# Mutations in a minibinder against an Enterococcus Rep protein

The target is a Rep family protein from Enterococcus, possibly a single domain of it. The site combines an exposed strand, flanked by charged side chains, with a largely nonpolar helical surface. The binder is a 79-residue miniprotein.

Target sequence: MSEKIIKGRDWAFIVYPESAPENWREVLDETRMRWVESPLHDKDFNPDGTPKKPHWHVMLSADGPITLKAINKIIEPLNTPAPQKVGSGRGMIRYFIRFCCKVLNKE

Starting binder sequence: SKEEIREAIEIVDRRVGDKDLIVVIGDVKFTWEYKLQRLTFLYLGFRMVFIVKNRKNLRNSLNIIRLTFLGEDVDVDFQ

Predicted complex (target, then binder):
Amino acid sequence: MSEKIIKGRDWAFIVYPESAPENWREVLDETRMRWVESPLHDKDFNPDGTPKKPHWHVMLSADGPITLKAINKIIEPLNTPAPQKVGSGRGMIRYFIRFCCKVLNKE
Amino acid sequence: SKEEIREAIEIVDRRVGDKDLIVVIGDVKFTWEYKLQRLTFLYLGFRMVFIVKNRKNLRNSLNIIRLTFLGEDVDVDFQ
């Protein structure tokens, strides 16, 4: 069985207020990495019409490529779902704008 | 507003140095923590945290905000 090693500089994940420790932002601050938090998304719905749990979209950016294993170890205390690698720099901005538009404005 | 973001960016670009700095203009807040080399941007629920070690890092951090919130076509190094 082969194993694919995934490396990236920018990693996106969702943080739930219900699951994350109160000091989750301090955990990210201690990494000394660049990071971004969206406004709280509390008006989203699942395809079946049930409300999604309130959540933030978060992106953590490393100085150089890090493995999925490394990012998982860093964010493990936050009790989040699996992170996703964000590709290019413009892909990072596009990803963030997509989530910003859902919250900031209807543009 | 976009004008408030633009104004705050200009102040931060001029004033970031060897002392802590807080800039508040309307809904826009920047916090510069010199000892930690950390710049934090707060706007309408968004939080962006940057590590700024030199003027190039500062320019890049501010350009990320320009691109994201102002739509300016600026050169950004995403590292």
């Amino acid at each position: 069985m082969s194993e694919k090693i995934i490396k990236g500089r920018d990693w996106a994940f969702i943080v739930y207020p219900e699951s994350a420790p109160e000091n989750w932002r301090e955990v990210l601050d201690e990494t000394r990495m660049r990071w971004v938090e969206s406004p709280l998304h509390d008006k989203d719905f699942n395809p079946d019409g049930t409300p999604k749990k309130p959540h933030w979209h978060v992106m953590l950016s490393a100085d150089g490529p890090i493995t999925l294993k490394a990012i998982n170890k860093i964010i493990e205390p936050l009790n989040t779902p699996a992170p996703q690698k964000v590709g290019s720099g413009r892909g990072m901005i596009r990803y963030f704008i997509r989530f910003c538009c859902k919250v900031l404005n209807k543009e | 507003s976009k004008e408030e973001i633009r104004e705050a960016i200009e102040i931060v670009d001029r004033r970031v140095g060897d002392k802590d700095l807080i800039v508040v203009i309307g809904d826009v807040k920047f916090t510069w923590e010199y000892k930690l080399q950390r710049l934090t941007f707060l706007y309408l629920g968004f939080r962006m945290v940057f590590i700024v070690k030199n003027r190039k890092n500062l320019r890049n951090s501010l350009n990320i905000i320009r691109l994201t919130f102002l739509g300016e076509d600026v050169d950004v190094d995403f590292q």

All structures and changes in binding described here are computational predictions, untested by experiment.

In the starting model, binder strand 4 runs along target R34 to E37, with R47 and V49 forming backbone hydrogen bonds. Binder F46, helix 2 and F78 cover the target's helical surface from G89 to L104. Each round mutates the baseline, the best design so far, and only a variant that ranks better replaces it.

## Helix 2 and the adjoining strands

Round 1 combines Q37→M, K53→R and L67→F, and the variant ranks far worse. In the baseline, binder L67 rests against target I93, Q37 grazes target R32, and K53 has no stable contact. The variant cannot be placed reliably on the target. A bulky ring may crowd I93, but the three effects cannot be separated.

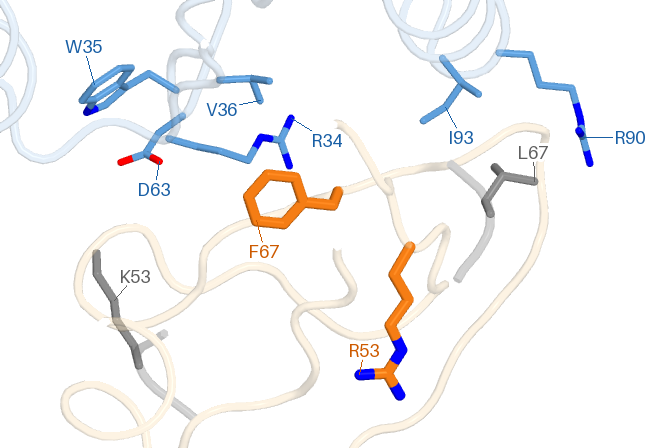
L67→F and K53→R laid onto the baseline pose near target R34, W35 and I93, with old side chains gray, new ones orange and target residues blue. Here and below, any dashes link polar atoms that lie close in one sampled model; the description keeps to bonds found in a majority of the models.

Round 2 makes T68→V in helix 2, which leaves the prediction about level. Threonine contacts target F96, whereas the similarly shaped valine contacts I93, and binder F46 loses touch with target L104. Removing the hydroxyl seems only to redistribute the packing, and T68 stays.

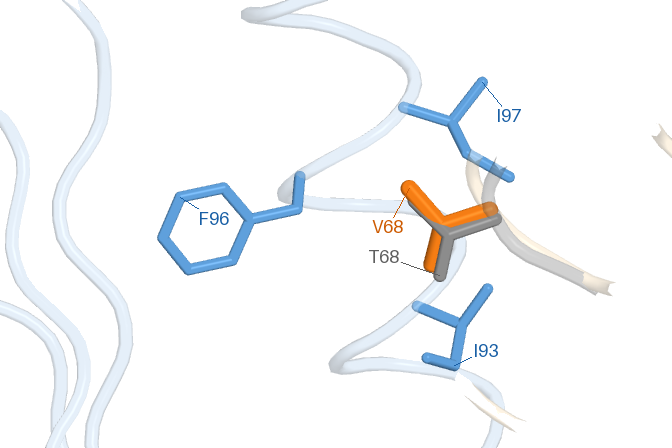
T68→V beside target I93, F96 and I97.

Round 3 introduces R47→A, F50→W and F69→Y, giving a far poorer predicted binder. Baseline R47 forms a salt bridge with target E37 and lies against W35, while F50 meets target R34 and F69 meets L104. No credible complex emerges for the variant. Alanine cannot maintain the salt bridge, although either enlarged ring could also contribute.

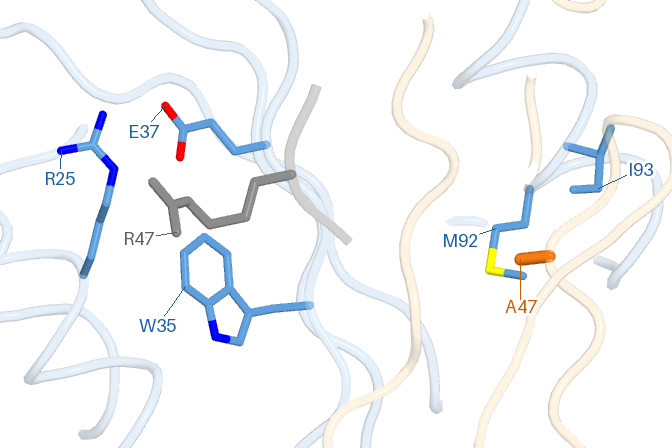
R47→A laid onto the baseline pose, with target R25, W35 and E37.

## Strand 4 and its surroundings

In round 4, V49→D comes out far behind in the prediction. Valine lies against target W35 and pairs with its backbone, whereas the aspartate variant has no dependable pose. Aspartate is a poor strand former and an unfavorable partner for an indole face, and repulsion from nearby target D29 may add to the cost.

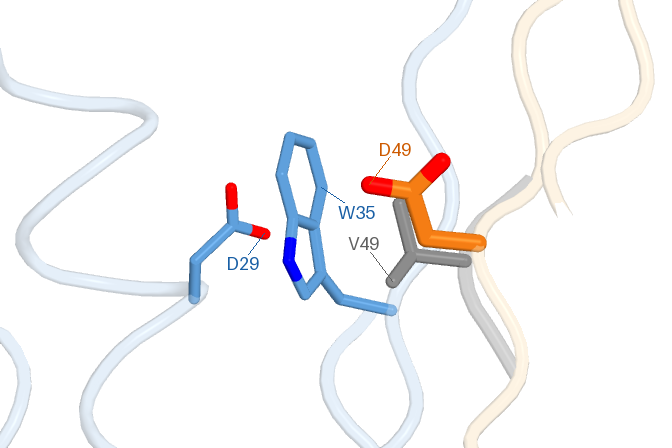
V49→D near target D29 and W35.

With F46→L in round 5, the design ranks about the same. Phenylalanine reaches target S38, P39, F96, C100 and L104, while leucine retains only P39 and C100. The smaller hydrophobic group appears sufficient, but it offers no advantage and F46 is kept.

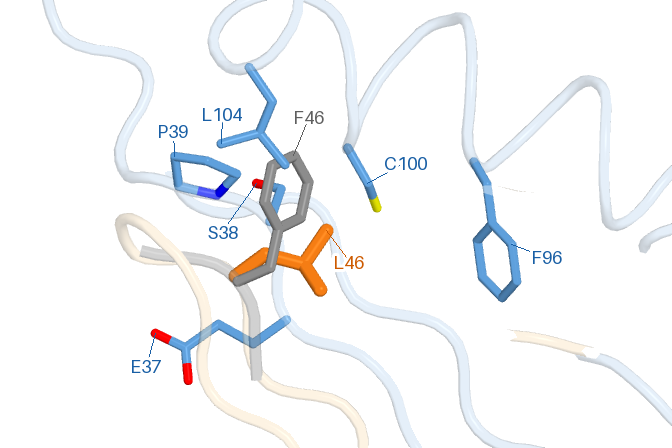
F46→L among target S38, P39, F96, C100 and L104.

Round 6 joins R38→E, F46→R and R47→Y, and is far inferior by the score. The baseline has salt bridges from binder R38 to target D29 and from R47 to target E37, with F46 in a mostly nonpolar patch. The variant's placement is uncertain. Both bridging arginines are gone and a charge replaces the hydrophobic ring, so several causes are plausible.

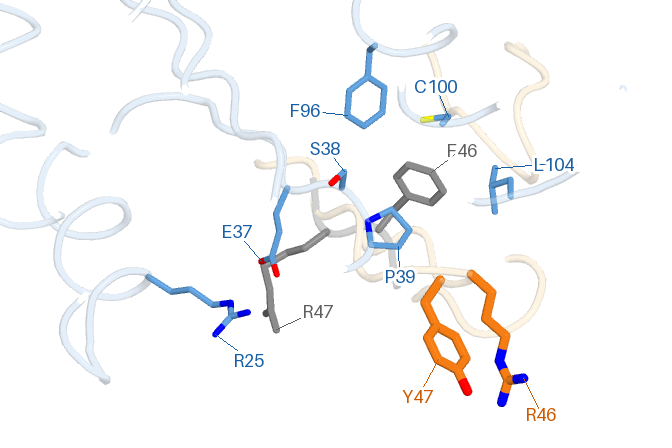
F46→R and R47→Y laid onto the baseline pose, with target E37, P39, F96 and C100.

Round 7 applies M48→Q, N60→F and I64→K, which together rank far worse. Baseline M48 nestles against target V36 and F96. In helix 2, I64 brushes target R34 and I93, and N60 makes no lasting contact. No reliable pose remains. Polar groups at 48 and 64 may disrupt hydrophobic packing, though no mutation is isolated.

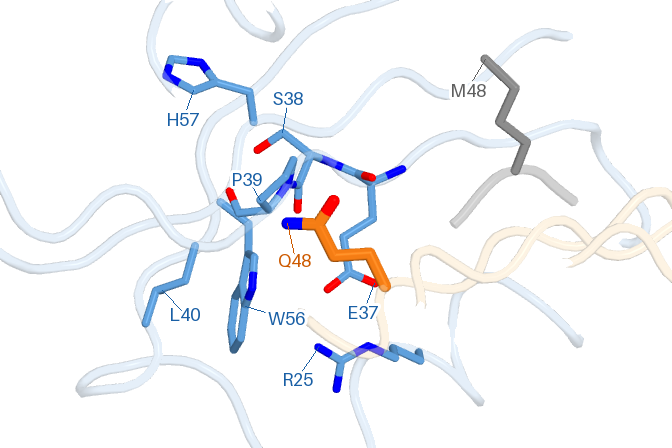
M48→Q laid onto the baseline pose, with target E37, S38 and P39.

Round 8 tests I64→V alone, with essentially no change in the prediction. Both side chains only skim target R34 and I93, suggesting that the extra carbon matters little. A new backbone hydrogen bond from binder V74 to target R90 brings no evident benefit, and I64 remains.

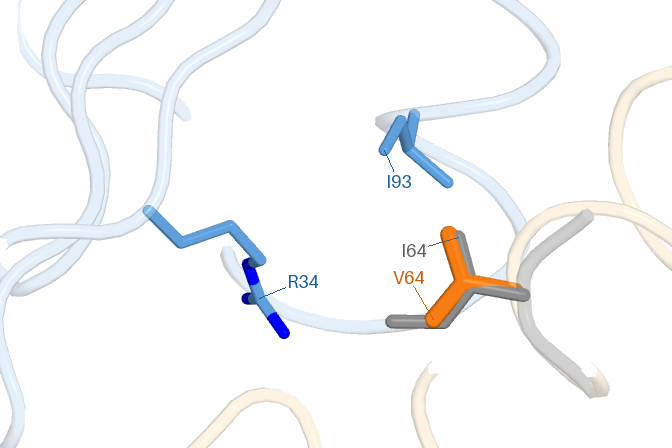
I64→V near target R34 and I93.

In round 9, R47→Y by itself yields a far poorer predicted binder. Tyrosine keeps the backbone pairing with target E37 and lies against W35 and E37, but the salt bridge disappears. Binder F78 also loses contact with target G89. The charge pair thus appears to outweigh arginine's unfavorable proximity to target R25. This mutation alone could account for round 6.

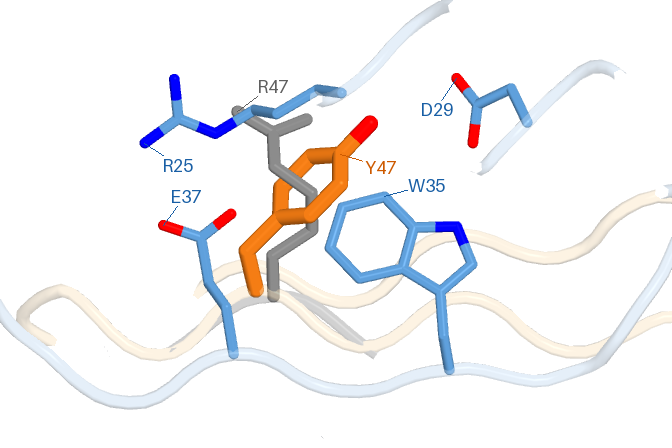
R47→Y with target R25, W35 and E37.

Round 10 makes V49→N, and the variant falls far behind in the prediction. Asparagine preserves the backbone pairing and side-chain contact with target W35 and adds a hydrogen bond to D29, while binder F78 loses target M92. Since a neutral residue also fares badly here, charge repulsion is unlikely to be the whole explanation for round 4. Valine's nonpolar, β-branched side chain probably suits both the strand and the indole.

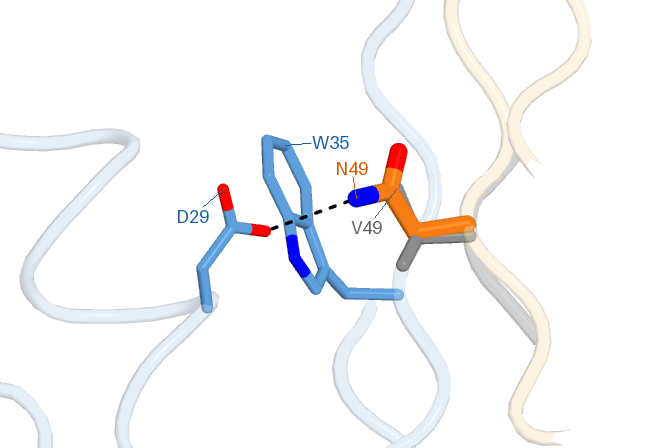
V49→N beside target D29 and W35.

Round 11 brings together L44→I, R47→N and Q79→L, and ranks far worse. In the baseline, loop residue L44 touches target L104, and terminal Q79 lies at the fringe of target R9 and D63. The variant has no trustworthy pose. Loss of the R47 salt bridge to target E37 fits round 9, but the other mutations may share responsibility.

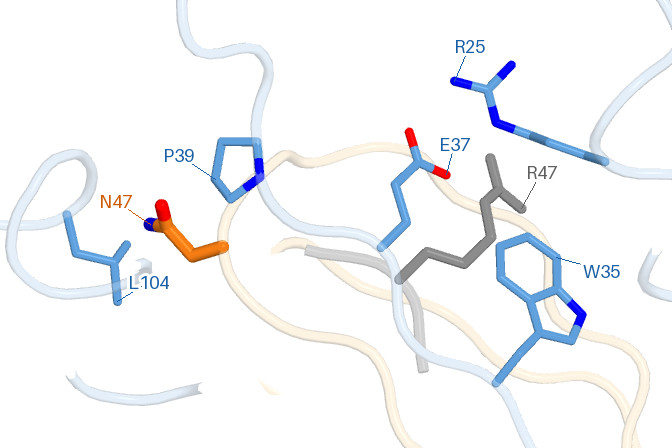
R47→N laid onto the baseline pose, with target R25, W35 and E37.

## The C-terminal loop and outlying positions

Round 12 combines W32→Y, N57→Q and F78→L, and comes out ahead in the prediction, becoming the baseline. Binder positions 32, in strand 2, and 57, in helix 2, have no stable target contact before or after. L78 retains the packing against target G89, M92 and I93 and adds a backbone hydrogen bond to R34. Binder F46 gains target V103, and R38 trades its salt bridge with target D29 for a hydrogen bond to that residue's backbone. No single mutation can be credited.

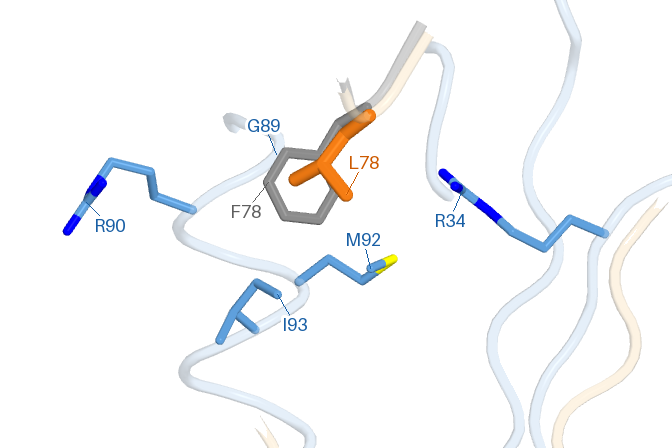
F78→L with target R34, G89, M92 and I93.

Round 13 makes the reversion L78→F, which ranks about level. Phenylalanine contacts target G89, R90 and I93, giving up M92 and the hydrogen bond to R34. Contacts of binder F46 with V103, T68 with F96 and Q79 with R9 also lapse. Either hydrophobic residue seems adequate, so the previous gain may owe more to Y32 or Q57, for reasons the contacts do not reveal. L78 is retained.

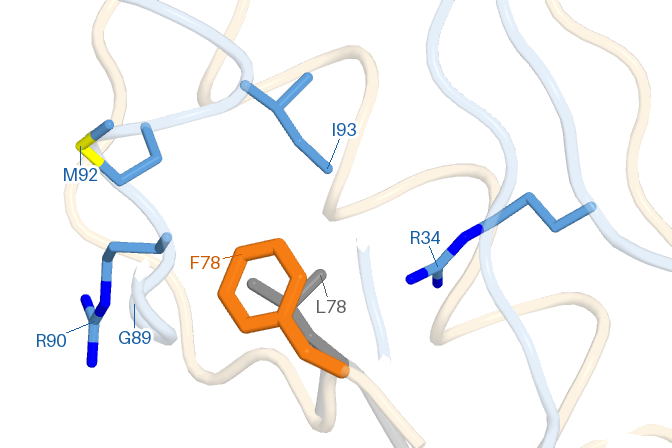
L78→F with target G89, R90, M92 and I93.

In round 14, E7→K in helix 1 is superior by the score and is carried forward. Neither side chain has a stable target contact. Elsewhere, binder L44 gains target L104 and L78 exchanges M92 for R90, while F46 loses V103 and T68 loses F96. These shifts do not clearly explain the result, and the charge reversal may act through the binder's fold or overall electrostatics.

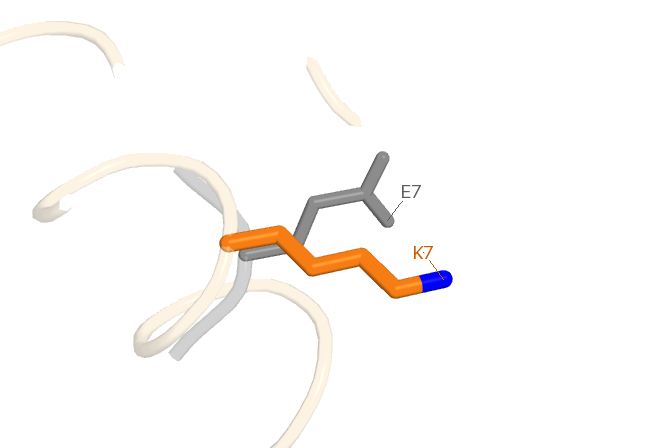
E7→K, with no target residue close enough to be drawn.

## The strand pairing and the rim

Round 15 introduces L36→I, R47→Q and V49→R, producing a poorer predicted binder. Position 36 keeps its backbone hydrogen bond to target R32. Q47 still pairs with the backbone of target E37 but loses the salt bridge and the packing against R25 and W35. R49 keeps valine's contacts with W35. Both R49 and binder R38 form salt bridges with target D29, and I64 settles against target R34. These additions apparently do not compensate for replacing R47 and V49, although the individual costs are unresolved.

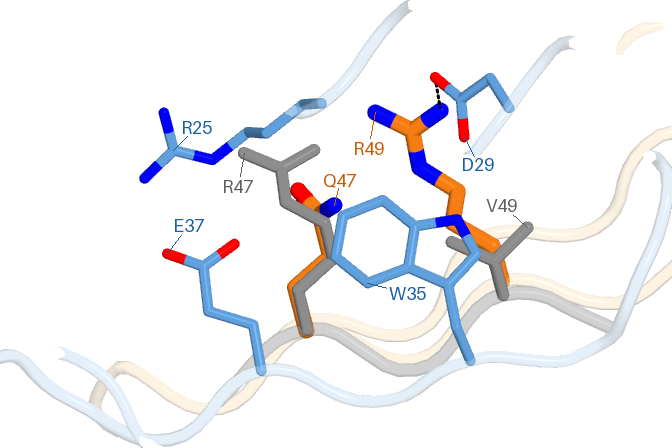
R47→Q and V49→R with target R25, D29, W35 and E37.

With F69→M in round 16, the ranking hardly moves. The baseline ring in helix 2 rests on target C100, whereas methionine only grazes L104. Binder T68 regains target F96, while L44 loses L104 and L78 loses R90. The ring appears dispensable, but F69 stays.

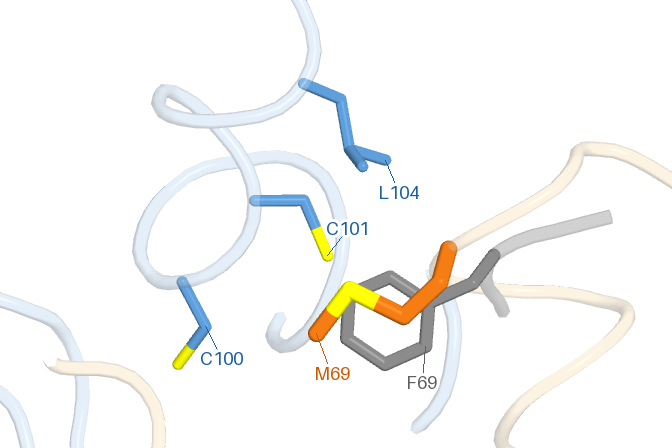
F69→M near target C100 and L104.

Round 17 makes L44→E, which is comparable by the score and is not adopted. Leucine contacts target L104, and glutamate lies against V103 instead. This loop position probably sits far enough out on the rim for a charge to remain solvated.

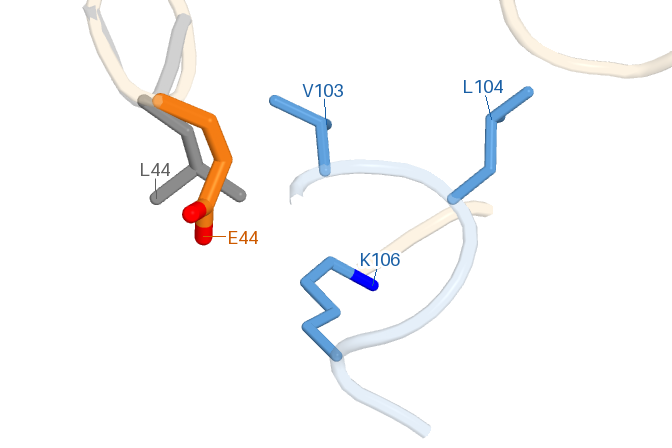
L44→E near target V103, L104 and K106.

## What the site favors

The best design is the round 14 baseline, carrying E7→K, W32→Y, N57→Q and F78→L. It ranks far better than the start and has a confidently predicted interface.

Final binder sequence: SKEEIRKAIEIVDRRVGDKDLIVVIGDVKFTYEYKLQRLTFLYLGFRMVFIVKNRKQLRNSLNIIRLTFLGEDVDVDLQ

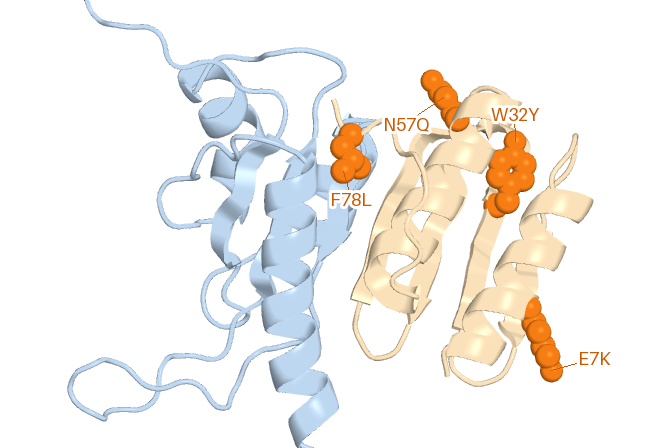
The final complex, with the target pale blue, the binder pale orange and side chains that differ from the start as orange spheres.

The predictions favor an intact strand pairing with target W35 and E37. Binder position 47 is best served by arginine, which bridges to E37, and position 49 by a nonpolar strand former such as valine against W35. Every variant that replaces either residue ranks worse, even when it adds a polar interaction with target D29.

Around this pairing, the models favor hydrophobic side chains at binder 46, against target P39 and C100, and at 78, against G89 and I93. Phenylalanine and leucine both serve at these positions. Binder M48 on target V36 and L67 on I93 are prudent to keep, though they are varied only in combinations. Positions 44, 64, 68 and 69 tolerate the single substitutions tried, and positions away from the interface are worth exploring. The main changes the predictions discourage are removing the positive charge at binder 47 and placing a polar or charged side chain at 49.